# Mutations in a minibinder against peptide deformylase

The target was peptide deformylase from Treponema pallidum.

Target sequence: MELKFLGEPCLTTVSEPVSEVDEQLRAFISGMFRVMRGAGGVGLAAPQVGRTVRVFVVDVEHHVRAFINPQITAASEEQSSYEEGCLSIPHIYERVLRPRRVSVQYLDENGKRCAVDADGILARVIQHEYDHLDGILFLDRIDEKRRDDALRRYAALRGTIR

Starting binder: MDEKFEELFRKIGEVADKPLDQYTEEEIQRLAPMAIELTKDPELKKELKRAYKEKFGEEVLRI

Predicted structure:
């Protein structure tokens, strides 16, 4: 299991729901936590490791959770602005406007139906990861000029950093 | 400039393409996480993250 980077088709593909929560899925989720933590991240979606299923994980502000078949059921009108980076687009940070709060329904790693009302950083990480399941990158949430500038910076960095 | 921010701005200067006085504050904030990520010394990296939070009021959010 290895991290995928901008340019891989899996990052722009809409992910499919998981049909069964089993031991194989739990082992996959454990691998996702390992990749996320090894890369120094606080969230990871399954497409970022090359698997287009509706699963993401978070480890932020002592919230350690796996989200299987998540659905955002509500989002606040109130917006929040914050600098975001993405494990799949190294070194690129941009300020992204998102709902401050979201409500999410999901299955946990035991197949149990769960719900969370999230705010602040947790809400932001959830929305960032949820977008990955729809093939949406955080650079798709900013205006076109800023996105194009960020992509040029990323391309230049890849040529330098290898 | 406060001493605790000197190292952060020095590291930002190492990744910048021009003198820092030619950047906006927003541009500096976007460059800072890159400079922190490229810093290899783990203890210095922790200090830089702390300085970033104090300077900009936000965590470096690597998602």
């Amino acid at each position: 299991m290895e991290l995928k980077f901008l340019g891989e088709p899996c990052l722009t593909t809409v992910s499919e729901p998981v049909s069964e929560v089993d031991e194989q899925l739990r082992a996959f989720i454990s691998g996702m936590f390992r990749v996320m933590r090894g890369a120094g991240g606080v969230g990871l979606a399954a497409p970022q490791v090359g698997r287009t299923v509706r699963v993401f994980v978070v480890d932020v502000e002592h919230h350690v959770r796996a989200f299987i078949n998540p659905q955002i059921t509500a989002a606040s009108e109130e917006q929040s602005s914050y600098e975001e980076g993405c494990l799949s687009i190294p070194h690129i940070y941009e300020r992204v406007l998102r709902p401050r709060r979201v409500s999410v329904q999901y299955l946990d790693e035991n197949g149990k139906r769960c719900a969370v009302d999230a705010d602040g950083i947790l809400a932001r990480v959830i929305q960032h990861e949820y977008d990955h399941l729809d093939g949406i990158l955080f650079l798709d949430r900013i205006d076109e000029k800023r996105r194009d500038d960020a992509l040029r910076r990323y391309a230049a960095l890849r040529g330098t950093i290898r | 400039m406060d001493e605790k921010f000197e190292e952060l701005f020095r590291k930002i200067g190492e990744v910048a393409d021009k003198p820092l006085d030619q950047y906006t504050e927003e541009e500096i904030q976007r460059l800072a996480p890159m400079a922190i990520e490229l810093t290899k010394d783990p203890e210095l990296k922790k200090e830089l993250k702390r300085a970033y939070k104090e300077k900009f009021g936000e965590e470096v959010l690597r998602i």

All structures and binding outcomes described here came from computational prediction, not measurement.

## 1. Lys11 to His

The His11 variant was predicted to bind the target worse than the starting design, which remained the incumbent. Neither residue at this first-helix position made steady contact with the target. The binder's Leu61 and Arg62 lost packing against the target's Arg124 and Gly41, respectively, but no local contact explained why.

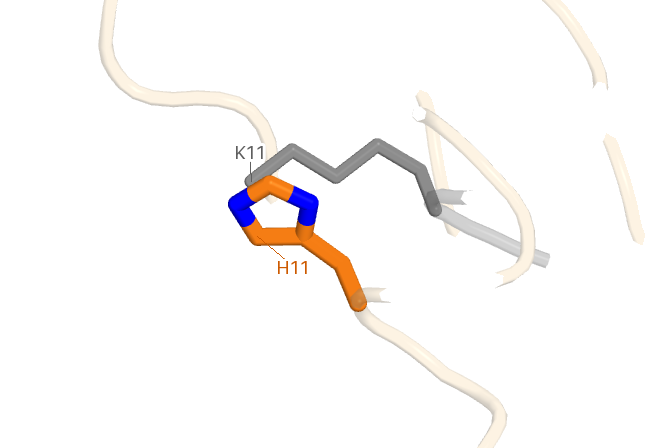
Lys11 to His, with the old binder overlaid on the new pose and no target residue near enough to draw; close-ups show old side chains in gray, new ones in orange and target residues in blue. Here and below, any dashes link polar atoms that lie close in one sampled model; the text goes by what most predictions agree on, which may be fewer bonds.

## 2. Gln29 to Asp and Leu61 to Ile

The predicted reading of this pair was a large loss in affinity, with no reliable pose. Gln29, in the second helix, had hydrogen-bonded to the target's Arg95. Leu61, in the C-terminal tail, had rested against the target's Tyr82, Ile121 and Arg124. Shortening the first or moving the branch point of the second could have spoiled the fit.

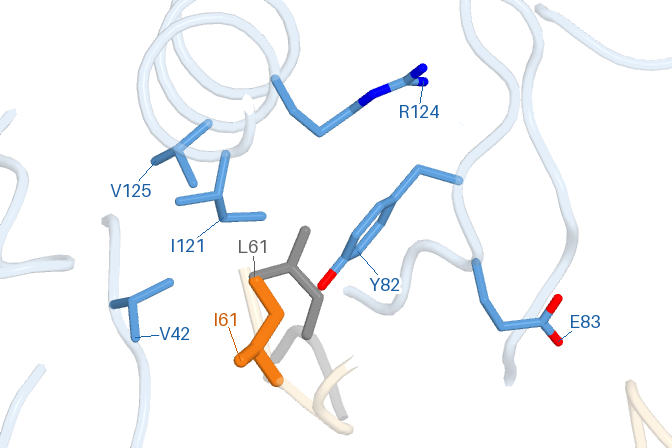
Leu61 to Ile, near the target's Tyr82, Ile121 and Arg124.

## 3. Met34 to Ala and Glu59 to Leu

These mutations were predicted to strongly disfavor complex formation, and the binder's placement became uncertain. Met34 had reached from the second helix to the target's His91 and Leu157, a span alanine probably could not cover. Glu59, in the tail, had hydrogen-bonded through its backbone to the target's Tyr82. Their effects could not be separated.

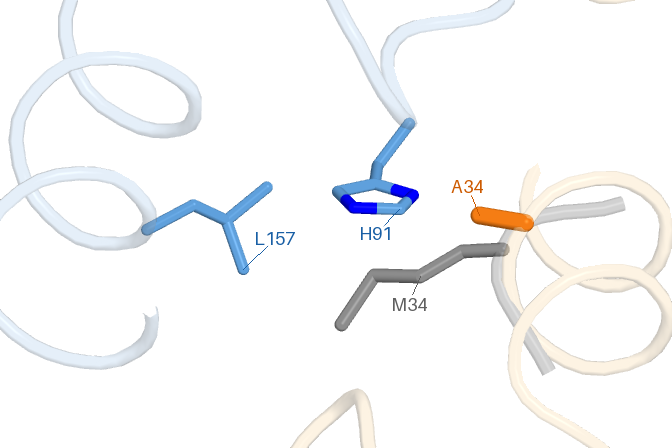
Met34 to Ala, overlaid on the earlier design's pose, with the target's His91 and Leu157.

## 4. Glu37 to Ser and Val60 to Ala

Relative to the incumbent, this pair was predicted to be very detrimental to binding, leaving no dependable structure. Glu37, in the second helix, had hydrogen-bonded to the target's His91 and Tyr93, and Val60 had also leaned on that tyrosine. Shrinking both plausibly left this target loop with too little support.

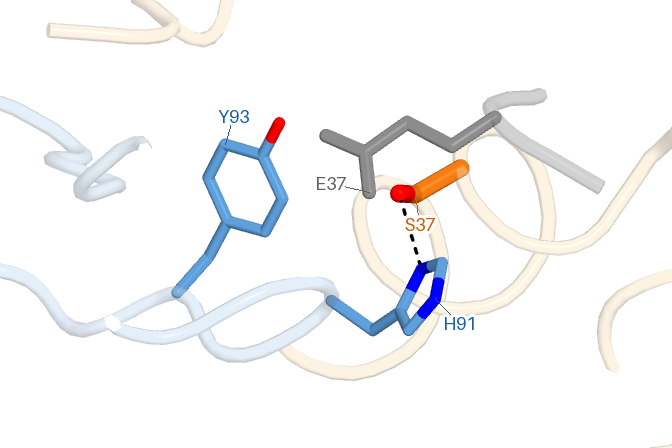
Glu37 to Ser, beside the target's His91 and Tyr93.

## 5. Glu59 to Val and Ile63 to Met

For this binder, the two mutations greatly hindered predicted binding, and no convincing pose emerged. The terminal Ile63 had nestled among the target's Glu84, Val125, His128 and Glu129, its backbone bonded to Gly85 and Leu87. Flexible methionine may have fitted poorly there, although Val59 could equally have disturbed the tail's backbone bond to the target's Tyr82.

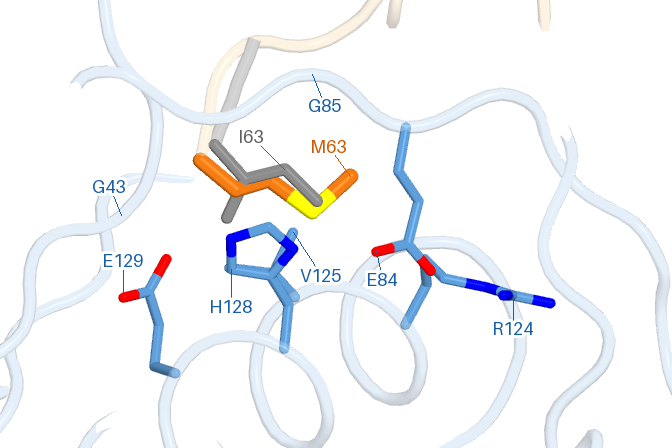
Ile63 to Met, among the target's Glu84, Val125, His128 and Glu129.

## 6. Arg62 to Tyr

With tyrosine swapped in for Arg62, the design became a much weaker binder in the prediction. Tyr62 kept the backbone bond to the target's Val42 and lay against Gly85, Cys86, Leu87 and Tyr93, but lost arginine's hydrogen bond to the target's Ala39. The binder's Glu59 also lost its bond to the target's Tyr82, suggesting that the rigid ring displaced the tail.

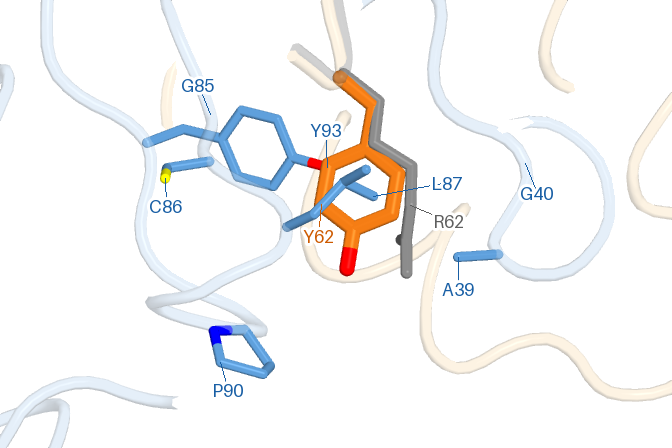
Arg62 to Tyr, with the target's Ala39, Cys86, Leu87 and Tyr93.

## 7. Arg30 to Phe and Leu38 to Phe

The double phenylalanine variant was predicted to bind far worse and could not be placed reliably. In the second helix, Arg30 had lain against the target's Glu94, and Leu38 against its His91. An aromatic ring may have been unsuited to the charged surroundings of the first position, or too bulky for the second.

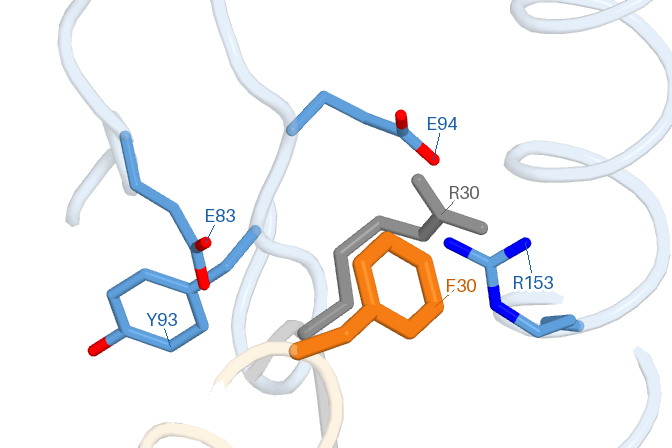
Arg30 to Phe, near the target's Glu83, Glu94 and Arg153.

## 8. Arg30 to Asn and Glu37 to Gln

The predicted verdict on these mutations was a loss in affinity. Asn30 removed a positive charge near the target's Arg146 and Arg153 and hydrogen-bonded to its Glu83 and Glu94. Gln37 kept one bond to the target's His91 but lost those to the His91 backbone and Tyr93. That loss may have outweighed the new contacts.

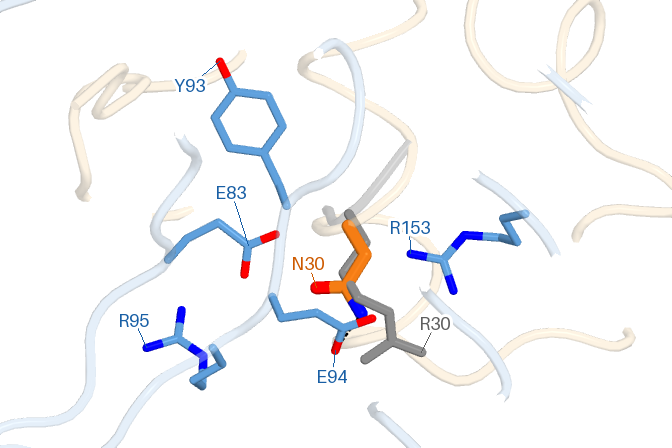
Arg30 to Asn, with the target's Glu83, Tyr93 and Glu94.

## 9. Pro33 to Lys

Lysine at this second-helix position was predicted to strongly disfavor the complex. Like proline, it touched the target's Tyr93, and it added a salt bridge to Glu83. However, the binder's Glu58 left the target's Tyr82 and sat near the like-charged Glu83. The long side chain may have gained its ion pair at the expense of neighboring contacts.

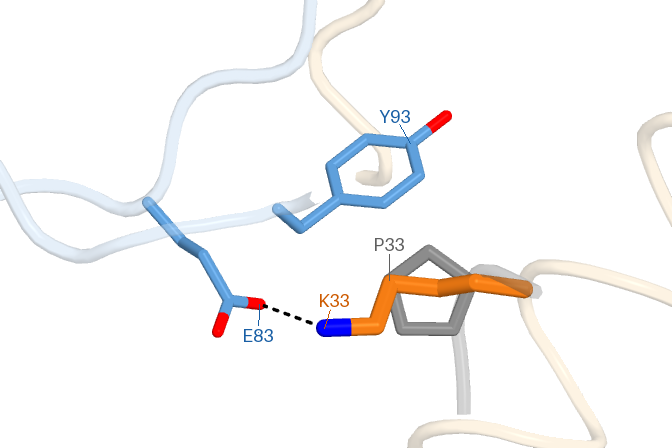
Pro33 to Lys, beside the target's Glu83 and Tyr93.

## 10. Arg62 to Phe and Ile63 to Leu

Compared with the incumbent, this pair was expected to be detrimental to binding. Phe62 lost the hydrogen bond to the target's Ala39. Leu63 gained contacts with the target's Val42 and Gln48 but gave up Glu84, Glu129 and the backbone bond to Leu87. The binder's Val60 and Leu61 also lost packing, suggesting a less well seated tail.

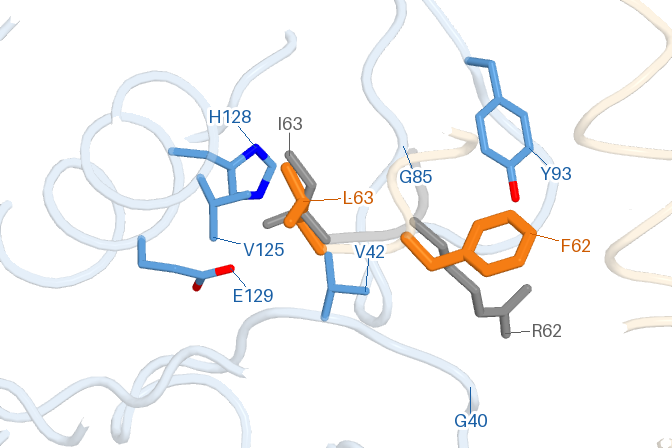
Ile63 to Leu and Arg62 to Phe, with the target's Val42, Tyr93, Val125 and His128.

## 11. Pro33 to Gly

In this binder, Gly33 helped predicted binding, and the variant became the incumbent. Glycine only grazed the target's Tyr93, where proline had packed, and several other packing contacts disappeared, but the backbone of the binder's Arg30 gained a hydrogen bond to the target's Glu83. Taken with the lysine result, this suggested that the helix settled better without a side chain here.

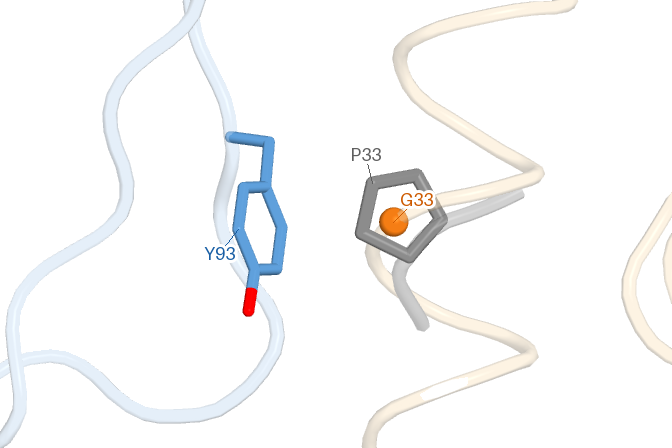
Pro33 to Gly, beside the target's Tyr93.

## 12. Gln29 to Asn and Arg30 to Glu

Swapping in this pair gave a far weaker predicted binder with no trustworthy pose. In the incumbent, Gln29 bonded to the target's Arg95, and Arg30 formed a salt bridge with its Glu94. Asparagine may have been too short, while glutamate would have brought negative charge toward the target's Glu83 and Glu94.

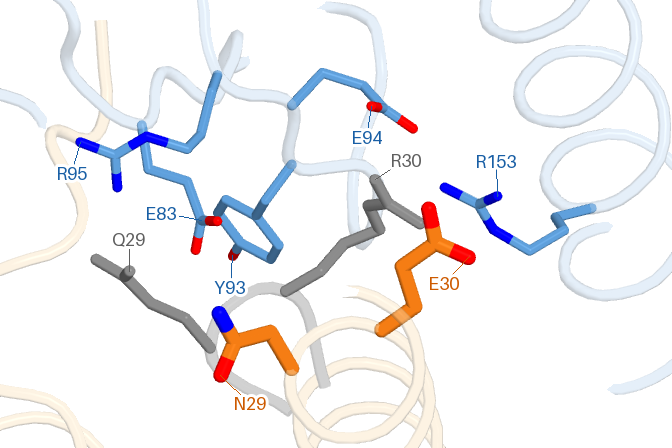
Arg30 to Glu and Gln29 to Asn, near the target's Glu83, Glu94 and Arg95.

## 13. Gln29 to Glu and Ile63 to Glu

The double glutamate variant was modelled as binding far worse, without a well-defined position on the target. Ile63 had packed against the target's Val125, Glu84 and Glu129, and Gln29 against its Glu83. Either new carboxylate could therefore have met repulsion, and Glu63 also sacrificed a hydrophobic side chain.

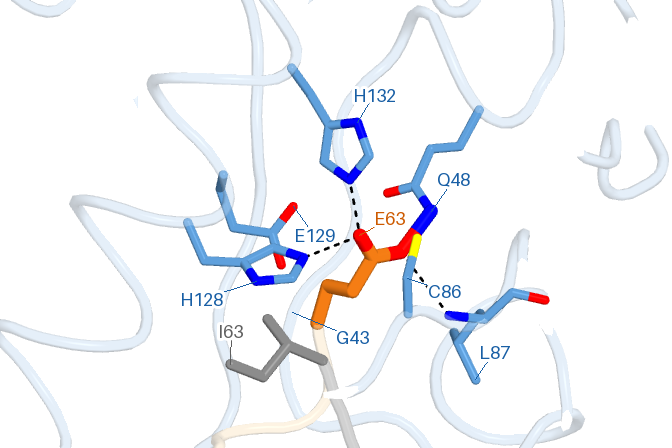
Ile63 to Glu, with the target's Leu87, His128 and Glu129.

## 14. Val60 to Phe and Arg62 to Leu

The predicted result of these mutations was a gain in affinity, and both were carried forward. Phe60 offered the target's Tyr93 a broader surface than valine had. Leu62 gave up the bond to the target's Ala39 but kept the one to Val42, and extended its packing from Leu87 to Gly85 and Cys86. Tyr62 had touched those residues too, so leucine's smaller size may have mattered, though Phe60 could have supplied the gain.

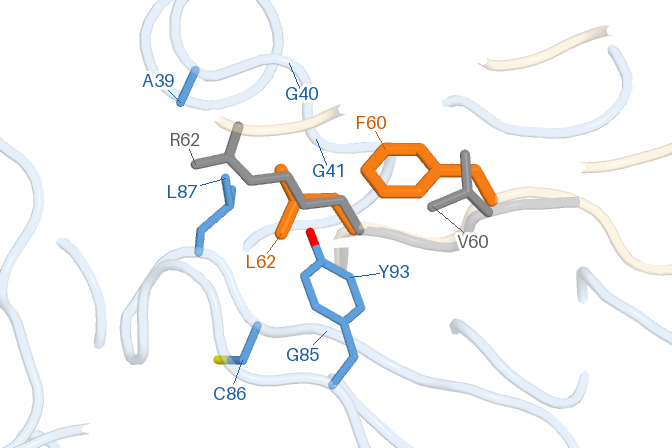
Arg62 to Leu and Val60 to Phe, with the target's Cys86, Leu87 and Tyr93.

## 15. Arg30 to Lys and Glu59 to Pro

This pair was predicted to favor complex formation and joined the incumbent. Lys30 formed salt bridges with both Glu83 and Glu94 of the target, where arginine had bridged only Glu94, and it lay clear of Arg153. Pro59 kept contact with the target's Ile121 but lost the backbone bond to Tyr82. Better charge pairing, a stiffer tail or both may have been responsible.

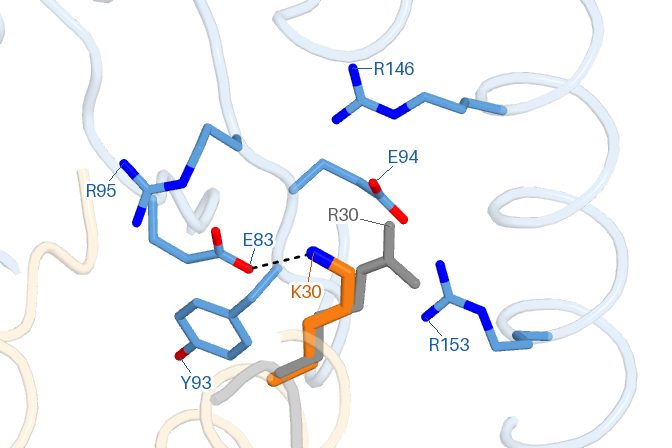
Arg30 to Lys, among the target's Glu83, Glu94, Arg146 and Arg153.

## 16. Glu58 to Ile

Against the incumbent, Ile58 was predicted to be detrimental to binding. This tail position still touched the target's Tyr82 but lost a salt bridge to Arg95 and a hydrogen bond to the Glu83 backbone. The binder's Lys30 also lost its bridge to the target's Glu83. Nonpolar packing apparently could not replace the carboxylate.

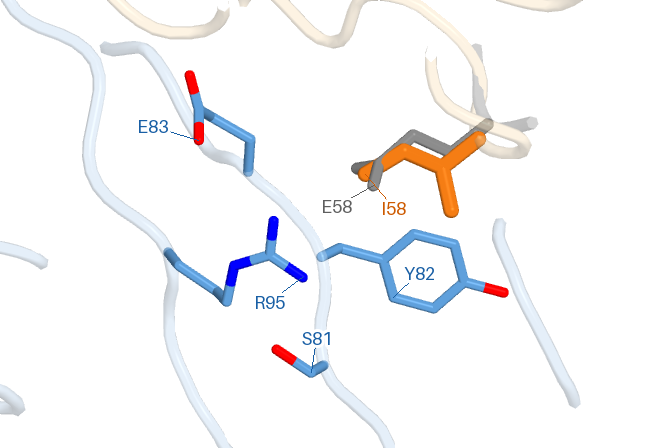
Glu58 to Ile, with the target's Tyr82, Glu83 and Arg95.

## 17. Leu38 to Glu and Glu58 to His

For this binder, the pair severely hindered predicted binding. Glu38 still touched the target's His91, but put a charge where leucine had been. His58, like Ile58, packed against the target's Tyr82 and Glu83 without the bridge to Arg95. This again pointed to the carboxylate at position 58, though Glu38 may have contributed.

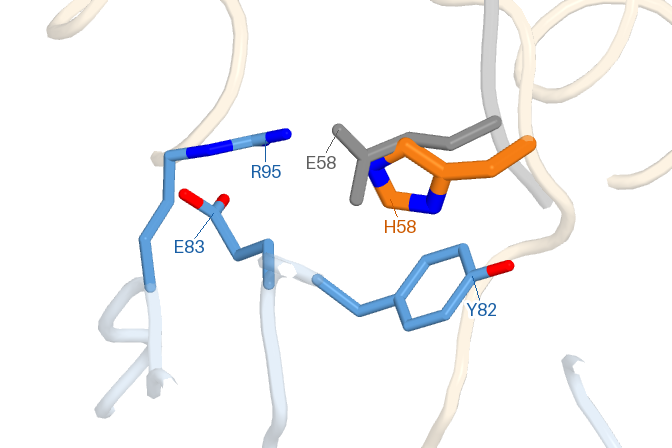
Glu58 to His, near the target's Tyr82, Glu83 and Arg95.

## 18. Glu37 to Ile and Lys49 to Pro

With these swapped in, the design ended up a much weaker predicted binder. Ile37 only brushed the target loop from Pro90 to Tyr93, losing glutamate's hydrogen bonds. Lys49 had scarcely reached the target's Gly40, and Pro49 made no lasting contact, but proline could have distorted the third helix. The binder's Gln29 also lost its bond to the target's Arg95.

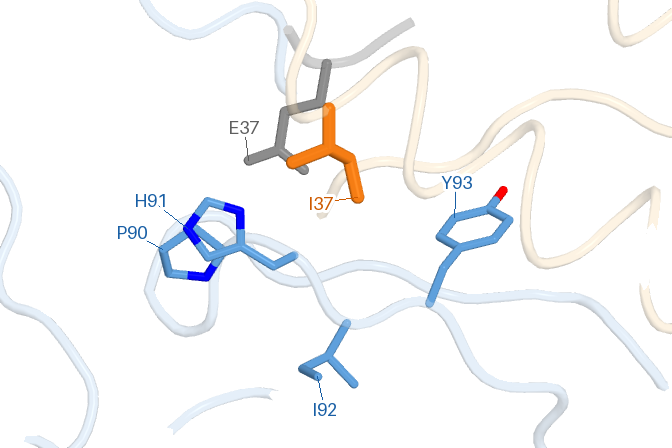
Glu37 to Ile, beside the target's Pro90, His91, Ile92 and Tyr93.

## The resulting design

The best design, from trial 15, carried Lys30, Gly33, Pro59, Phe60 and Leu62. It had a confidently modelled interface and was predicted to bind far better than the start.

Final binder: MDEKFEELFRKIGEVADKPLDQYTEEEIQKLAGMAIELTKDPELKKELKRAYKEKFGEPFLLI

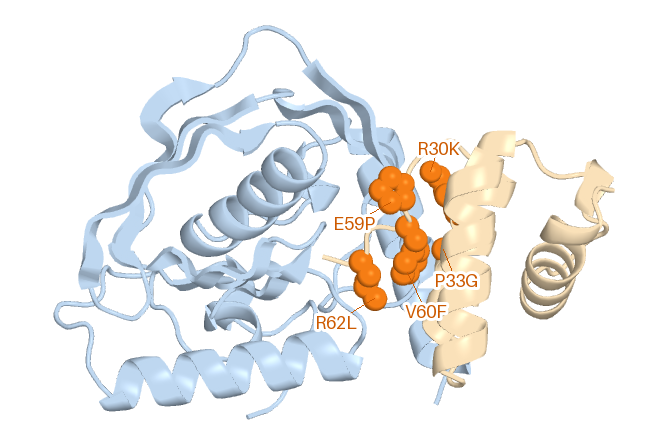
The final complex, with the target in pale blue, the binder in pale orange and side chains that differ from the start as orange spheres.

## What the target wants

The predictions favored a hydrophobic tail held by backbone hydrogen bonds to the target's Val42, Gly85 and Leu87. In the binder, this meant Pro59 and Leu61 against the target's Ile121, Phe60 against Tyr93, Leu62 against Cys86 and Leu87, and Ile63 against Val125 and His128.

They also favored matched polar side chains: the binder's Glu58 and Gln29 for the target's Arg95, Lys30 for Glu83 and Glu94, and Glu37 for the His91 backbone and Tyr93. Nonpolar Met34 and Leu38 covered the target's His91, and glycine did best among the residues tried at binder position 33.

Taken singly, Lys33, Tyr62 and Ile58 were disfavored, as was His11 away from the interface. Every variant that replaced the binder's Gln29, Met34, Glu37, Leu38, Leu61 or Ile63 also fared worse, but each carried two mutations, so the predictions favored keeping those residues without establishing that each was essential.